Side-chain swaps in a minibinder for a bacterial THAP4-like barrel

The starting design is a 76-residue, three-helix minibinder modelled against a bacterial THAP4-like heme-binding beta-barrel domain-containing protein. Structures and effects all come from computation, with nothing measured at the bench.

Target: MAHTFLLEPGRWAMQGNWLERNGMPISVKGMTLVAWNRDNWFTMATKLIFPGSDRSEISLQYKGRLHEGERQYTFLLQHNILGQVEGEGWIGLDTIVQRYWVIGDRQRRSGFETLHRISEDRYYLSSGILAGHFLTNTMEVSLERQST

Starting design: SDEAREKAFKLLDEGFEAFLKAFEEEFGVPWNDITDDQLDEINSDGDDSSLIEALRDFLDANDDLFDFFDDDDDDD

A model of the two together, with the target as the first chain:
């Protein structure tokens, strides 16, 4: 089965937990929209909110490129918390794995995400953000494709 | 190069403004002020074709300005 997340235009509902070193898991909800054009460019827009928490929302805007026949894509990301971010990802058989880094960041923040395909309409995402060599948080989220 | 990268982020921000307008027209809520209940409604049902088209139009309009992916700029 070919990947549907990222590789096809679509909208995905997101739900799961945000985890920090200490404390209870923090509920997270969101959405992601994906669009492509004829020149192998994509954009994504992601919104994450934290219901029942006073934590600020996360808003992500991606622009990236995947050449036909390649497994690697690269992207720019405008992250409302982290700032300007660069990254790359690899399209695997049942996974999509990406990493990114904050441009010009004194804290040397970076991150990674792994998406696992469950079905045509469902993925699991596992991610983490680092400051230098140490994790500051992880996130575990299910993604469900929305019908139109 | 740093100039190409800065230009690319500027265009990403400008293109996102069109998306923000399309989003608010489609769902009746601003992208930057979505409540828990509003997100549940957005995630339950909806026609997202106008939003995907708005993002695609941004890509088409700014295709030639993403020099970030040139060979000189892929040393990261």
């Amino acid at each position: 089965m070919a990947h549907t997340f990222l590789l096809e235009p679509g909208r995905w509902a997101m739900q799961g937990n945000w985890l920090e070193r200490n404390g209870m898991p923090i509920s997270v909800k969101g959405m992601t929209l994906v669009a492509w054009n004829r020149d192998n460019w994509f954009t994504m827009a992601t919104k994450l909110i934290f219901p029942g928490s006073d934590r600020s929302e996360i808003s992500l805007q991606y622009k990236g490129r995947l050449h036909e026949g390649e497994r690697q894509y690269t992207f720019l990301l405008q992250h409302n918390i982290l700032g300007q971010v660069e990254g790359e990802g690899w399209i695997g058989l049942d996974t999509i794995v990406q990493r990114y880094w904050v441009i010009g960041d004194r804290q040397r923040r970076s991150g990674f995400e792994t998406l696992h395909r469950i079905s045509e309409d469902r993925y699991y995402l596992s991610s983490g953000i680092l400051a230098g060599h140490f994790l500051t948080n992880t996130m575990e989220v299910s993604l469900e494709r929305q019908s139109t | 190069s740093d100039e190409a990268r800065e230009k690319a982020f500027k265009l990403l921000d400008e293109g996102f403004e069109a998306f923000l307008k399309a989003f608010e027209e489609e769902f009746g809520v601003p992208w930057n002020d979505i409540t828990d209940d509003q997100l549940d409604e957005i995630n339950s049902d909806g026609d997202d074709s106008s939003l995907i088209e708005a993002l695609r139009d941004f890509l088409d309009a700014n295709d030639d300005l993403f020099d970030f992916f040139d060979d000189d700029d892929d040393d990261d």

The binder lies across the barrel's strands. Helix 1 rests on target Leu76, Gln61 and Ala45, helix 2 on target Lys29 and Met31, and helix 3 on target Leu33, Ala35 and Asn37. The tail reaches target Trp41. Each step modifies the reference, the best design so far.

Step 1 is Phe9Leu + Ser44Pro + Phe66Val, and predicted binding is much weaker. In helix 1, Leu9 keeps target Leu76 and Gln84 but loses Leu77, Gln78 and Ile103. Val66 in the tail loses target Lys63, while Pro44 gains a backbone hydrogen bond to target Arg11. Shrinking two aromatics is a plausible cost, though neither is tested alone.

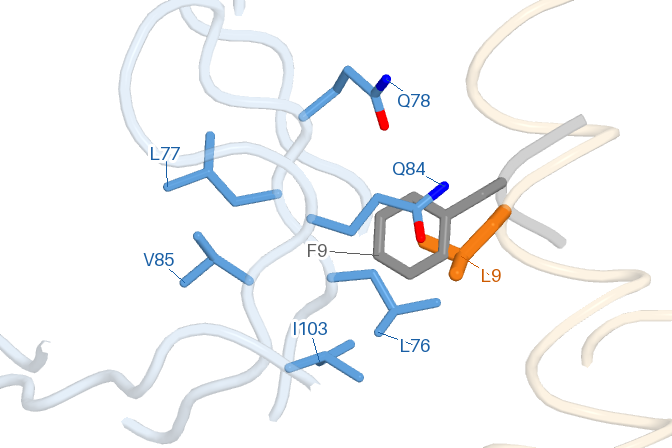
Phe9Leu beside target Leu76, Gln78 and Ile103, with the old side chain gray, the new one orange and target residues blue. Each close-up shows one of several predicted models, with close polar atoms joined by dashes; the text goes by what most predictions agree on, which may be fewer bonds.

Step 2, Asp36Glu + Asp48Ile + Asn62Tyr, is predicted to bind more tightly and becomes the reference. The longer Glu36 in helix 2 keeps the salt bridge to target Lys29 and now also packs against it. Loop residue Ile48 gives up a salt bridge to target Arg11 but still leans on it, and Tyr62 makes no lasting contact. The credit belongs to the set.

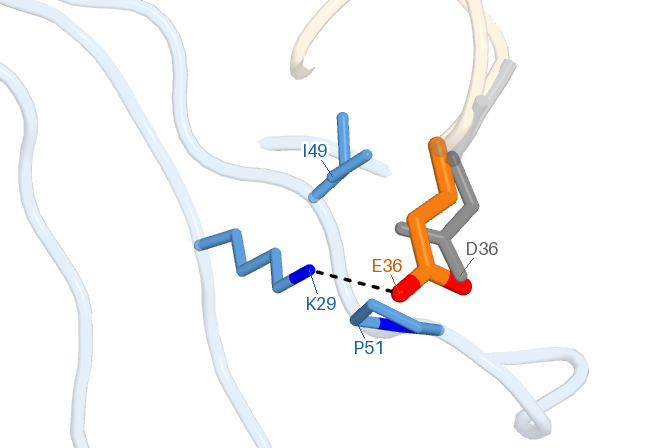
Asp36Glu with target Lys29, Ile49 and Pro51.

Step 3, Phe27Tyr, is disfavored by the calculation. This helix 1 phenylalanine has no persistent target contact in the reference, and tyrosine only grazes target Arg11. The contacts do not explain the loss.

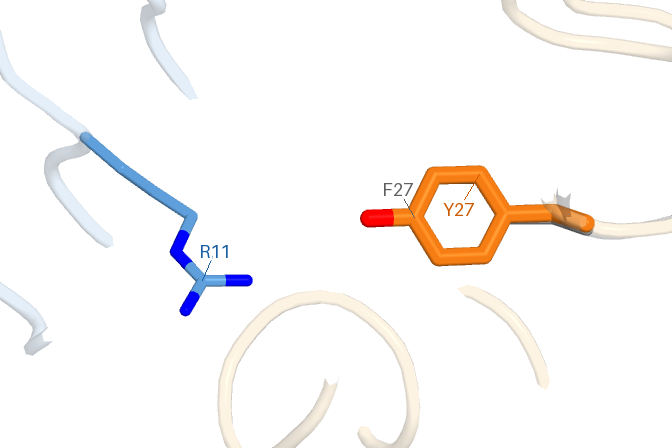
Phe27Tyr with target Arg11.

In step 4, Arg56Gln leaves predicted binding about the same and is not kept. Both helix 3 residues hydrogen-bond to the backbone of target Trp36, so the positive charge appears dispensable.

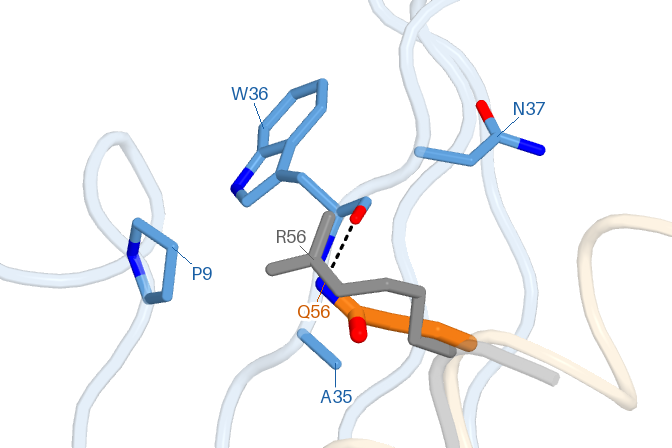
Arg56Gln with target Ala35, Trp36 and Asn37.

Step 5, Asp70Tyr, makes no clear difference to the prediction, so the reference stands. The tail aspartate has no steady partner, whereas tyrosine packs on target Trp41 and Thr74 and bonds to the latter's backbone. Arg56 loses its hydrogen bond, which may offset the gain.

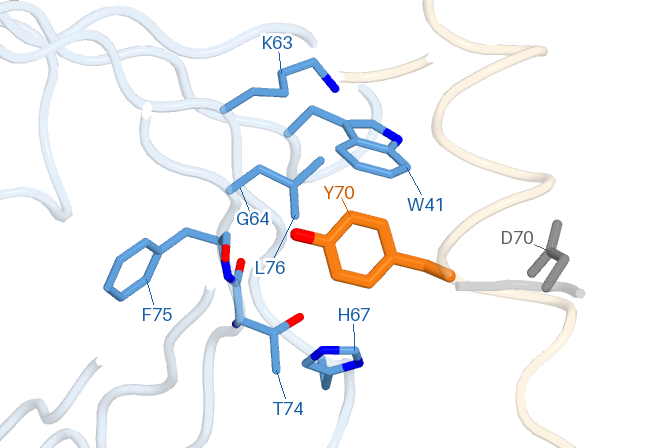
Asp70Tyr with target Trp41, Thr74 and Leu76.

With Phe19Ile in step 6, predicted binding is weaker. The helix 1 ring covers target Leu33 and Ala45, and isoleucine holds neither. This greasy patch seems to demand reach as well as hydrophobicity.

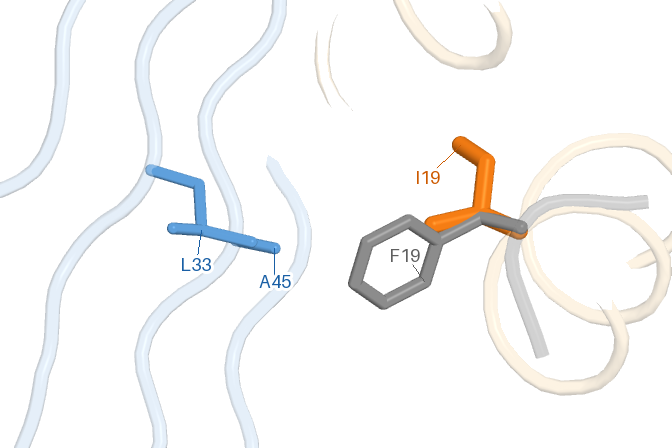
Phe19Ile with target Leu33 and Ala45.

Step 7, Asp40Glu + Leu51Tyr + Asp63Gly, is strongly disfavored by the calculation. Glu40 retains the salt bridge to target Lys29, and Tyr51 in helix 3 adds target Arg11 to its Leu33 contact. Gly63 removes a loop charge near the like-charged target Asp39. These changes look harmless, but binder Asn32 and Ile34 lose target Lys47, hinting at a shifted fit.

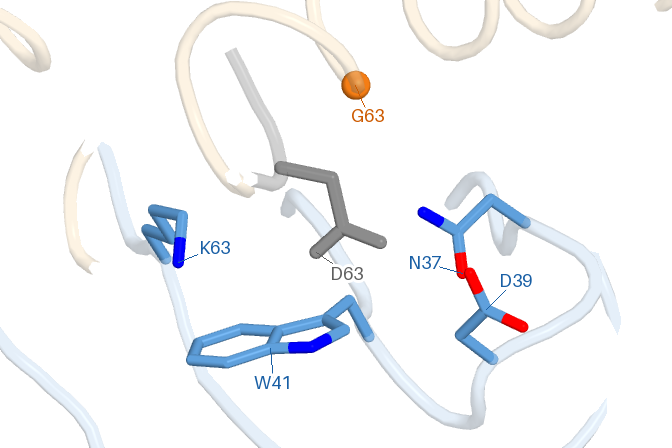
Asp63Gly with target Asn37, Asp39 and Trp41.

Step 8, Leu12Asp, is predicted to bind more weakly. This helix 1 position trades its hold on target Gln61 for a salt bridge to Lys63, and binder Trp31 loses target Met31 and Ser59. The ion pair probably fails to repay the cost of stripping water from a carboxylate.

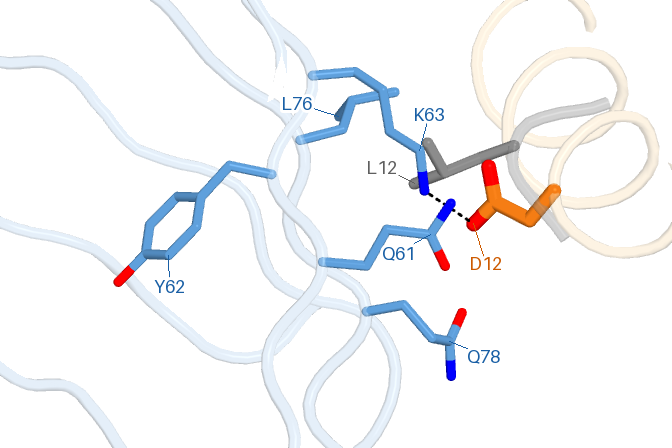
Leu12Asp with target Gln61, Lys63 and Leu76.

For step 9, Phe19Trp + Glu36Asn + Asn43Leu, predicted binding is far weaker. Trp19 still covers target Leu33 and Ala45. Asn36 reduces the salt bridge with target Lys29 to a hydrogen bond. Leu43, also in helix 2, adds packing but cannot bond to the backbone of target Gly30 as asparagine does. Either polar loss could matter, as could the bulkier ring.

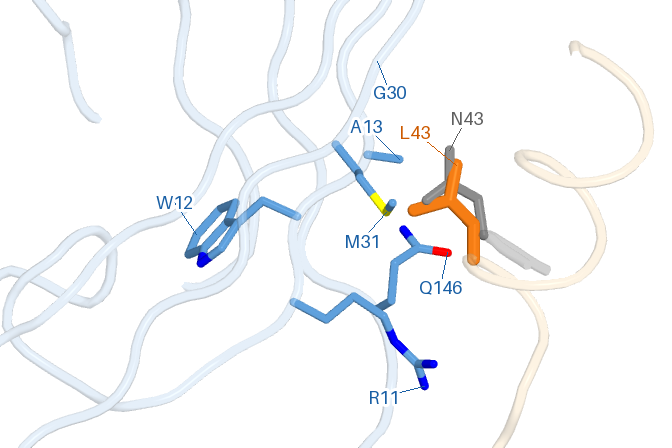
Asn43Leu with target Arg11, Ala13, Gly30 and Met31.

Step 10 combines Glu36Val + Leu39Phe + Asp40Gln in helix 2 and is predicted to bind much more weakly. Both salt bridges to target Lys29 vanish, and Phe39 trades that lysine for target Lys47. Val36 packs on target Ile49 and Pro51, but this apparently cannot replace the charge pairing.

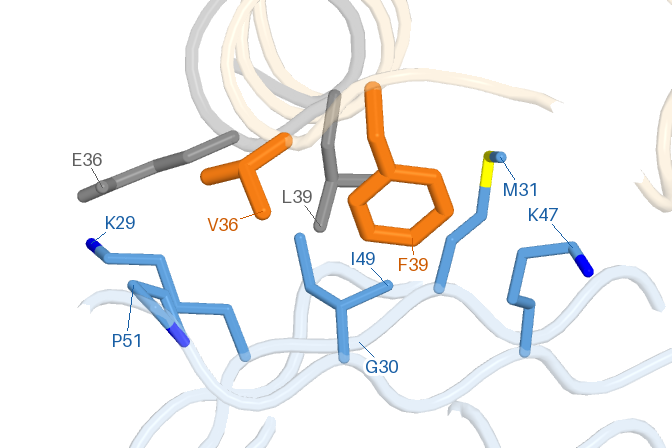
Leu39Phe + Glu36Val with target Lys29, Lys47, Ile49 and Pro51.

Step 11, Ile42Ser, is roughly neutral in the calculation and is set aside. Serine still touches target Met31, and the hydrogen bond to target Arg11 survives. That bond uses the backbone, which may explain why this helix 2 position tolerates a small polar residue.

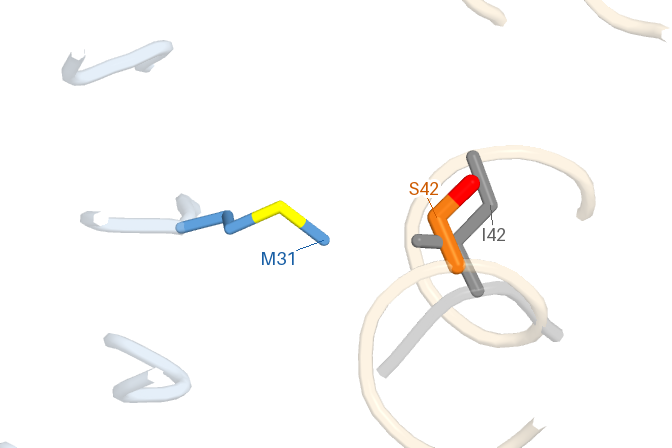
Ile42Ser with target Met31.

Predicted binding is weaker in step 12, with Phe16Glu. The helix 1 residue keeps target Gln61 but loses Ala45. A charged group is likely a poor substitute for a ring over that small nonpolar side chain.

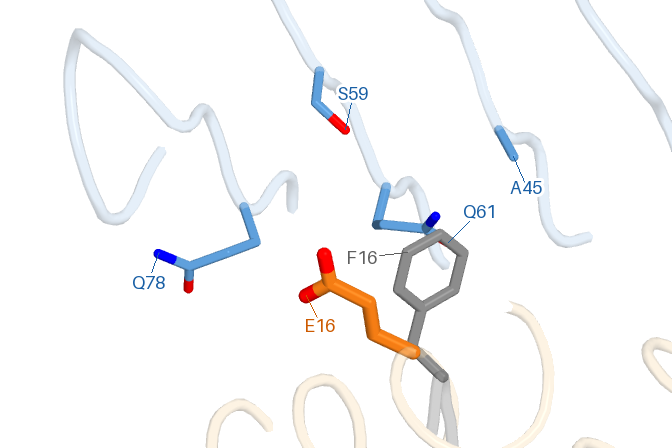
Phe16Glu with target Ala45 and Gln61.

Step 13, Leu39Tyr + Leu51Ile + Asp63Gln, is disfavored by the calculation. Tyr39 loses target Lys29, as Phe39 did, and Ile51 only brushes target Leu33. Gln63 replaces the like-charge encounter with hydrogen bonds to target Asn37 and Asp39. Poorer packing at the two leucine sites may outweigh that relief.

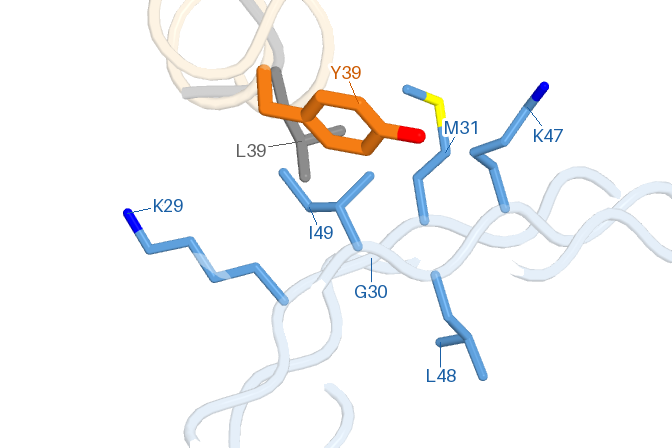
Leu39Tyr with target Lys29, Gly30, Met31 and Ile49.

In step 14, Asp13Gln leaves predicted binding essentially unchanged and is not adopted. The helix 1 aspartate only skims target Gln61 and Gln78, and glutamine has no stable contact, so little seems to be at stake.

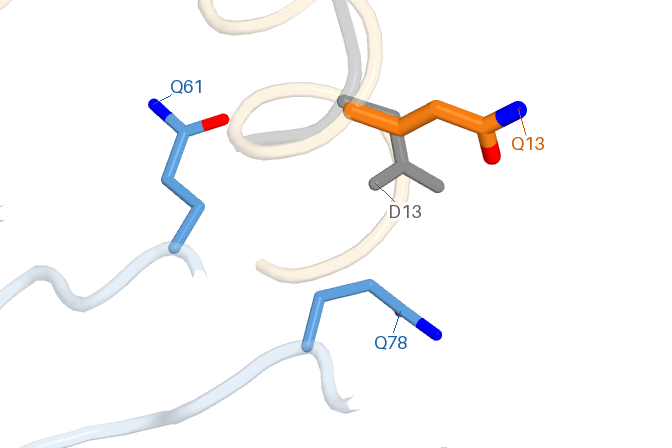
Asp13Gln with target Gln61 and Gln78.

Step 15, Ile52Met, is favored by the calculation and carried forward. In helix 3, isoleucine only grazes target Gly10 and Leu33 through Ala35, while methionine settles on Ala35. Binder Leu59 also gains that alanine, and Phe69 gains target Phe75 and Leu76. A longer, unbranched side chain may seat better on the strand.

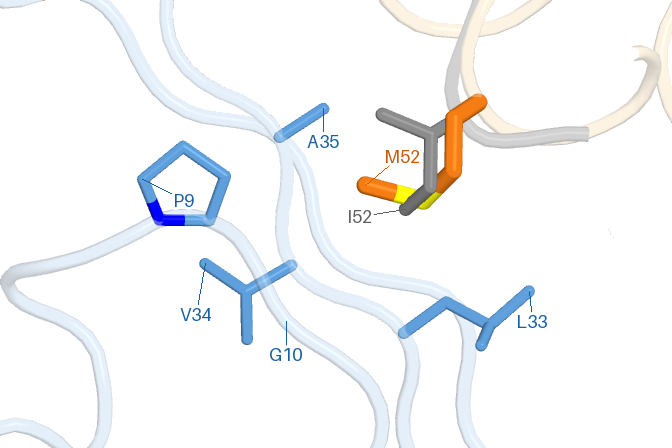
Ile52Met with target Gly10, Leu33 and Ala35.

Step 16, Ile34Leu + Leu59Val + Asp63Gln, is predicted to bind more weakly. Loop residue Leu34 stays on target Lys47, and Gln63 again bonds to target Asn37 and Asp39. Val59 in helix 3 keeps target Asn37, Trp41 and Thr43 but loses Ala35, Trp36, Phe42 and Lys63. No single swap can be blamed.

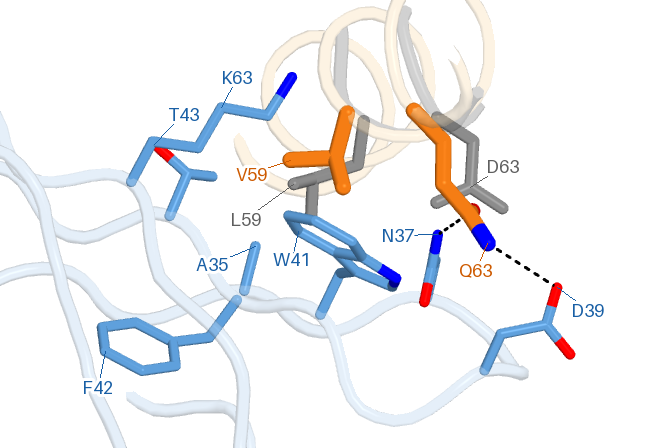
Leu59Val + Asp63Gln with target Asn37, Asp39, Trp41 and Thr43.

With Leu59Ala in step 17, predicted binding is stronger, and this becomes the reference. Of leucine's broad packing only target Phe42 remains, but the backbone now hydrogen-bonds to target Asn37 and Lys63. Binder Leu12 also gains target Lys63 and Leu76. Alanine may let the helix sit closer, which the branched valine might not allow.

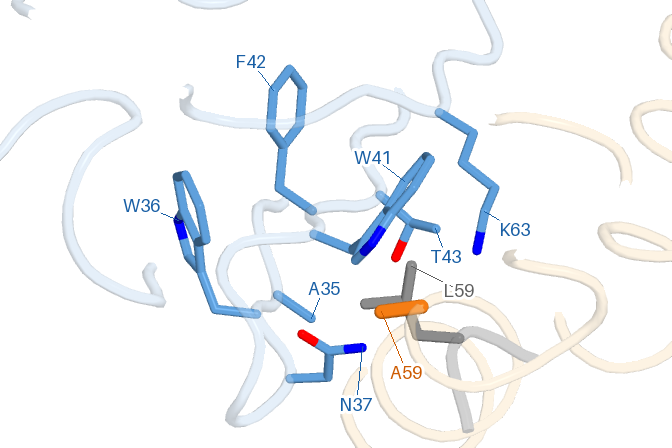
Leu59Ala with target Asn37, Phe42 and Lys63.

Step 18, Leu55Ala + Phe58Gln + Asp63Ala, is heavily disfavored by the calculation. In helix 3, Ala55 loses target Leu33, and Gln58 loses the ring's packing on target Thr43 and Lys63, though both keep their backbone bonds. Ala63 forfeits the salt bridge that Asp63 now makes with target Lys63. Together these losses plausibly loosen the fit.

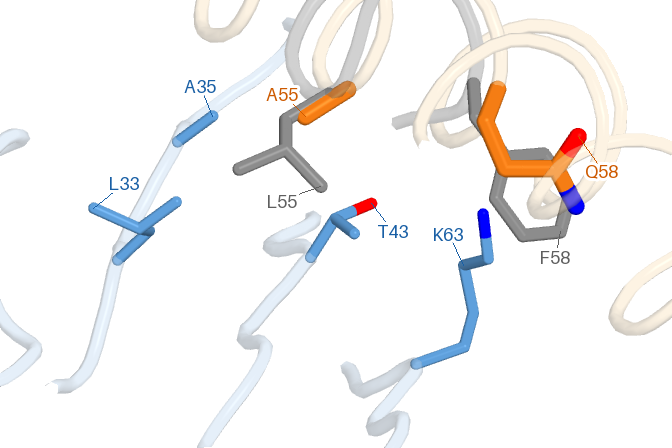
Leu55Ala + Phe58Gln with target Leu33, Thr43 and Lys63.

The best design is that of step 17, carrying Asp36Glu + Asp48Ile + Ile52Met + Leu59Ala + Asn62Tyr. It is predicted to bind far more tightly than the start, with a confidently modelled interface.

Final design: SDEAREKAFKLLDEGFEAFLKAFEEEFGVPWNDITEDQLDEINSDGDISSLMEALRDFADAYDDLFDFFDDDDDDD

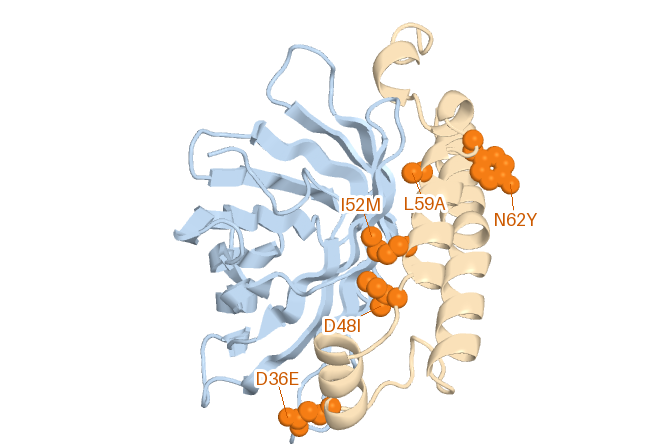
The final complex, with the target pale blue, the binder pale orange and the changed side chains as orange spheres.

Against this target, the predictions favor nonpolar cover for the barrel's strands. Single swaps support binder Phe19 over target Leu33 and Ala45, Phe16 and Leu12 near target Gln61 and Lys63, flexible Met52, and small Ala59 beside target Asn37. They disfavor acids at binder positions 12 and 16, isoleucine at 19 and tyrosine at 27.

With less certainty, since the evidence comes from combined swaps, they favor binder Glu36 and Asp40 flanking target Lys29, Asn43 against the target backbone, leucines at 39, 51 and 55, and phenylalanines at 9, 58 and 66. Every set that replaces binder Asp63 is disfavored, despite the nearby target acid. Binder Trp31, never swapped, spans target Met31 and Ala45 through Lys47, while positions 13, 42, 56 and 70 tolerate the changes tried. Overall, the predictions favor side chains sized to their sites and kept charge pairs at target Lys29 over added bulk.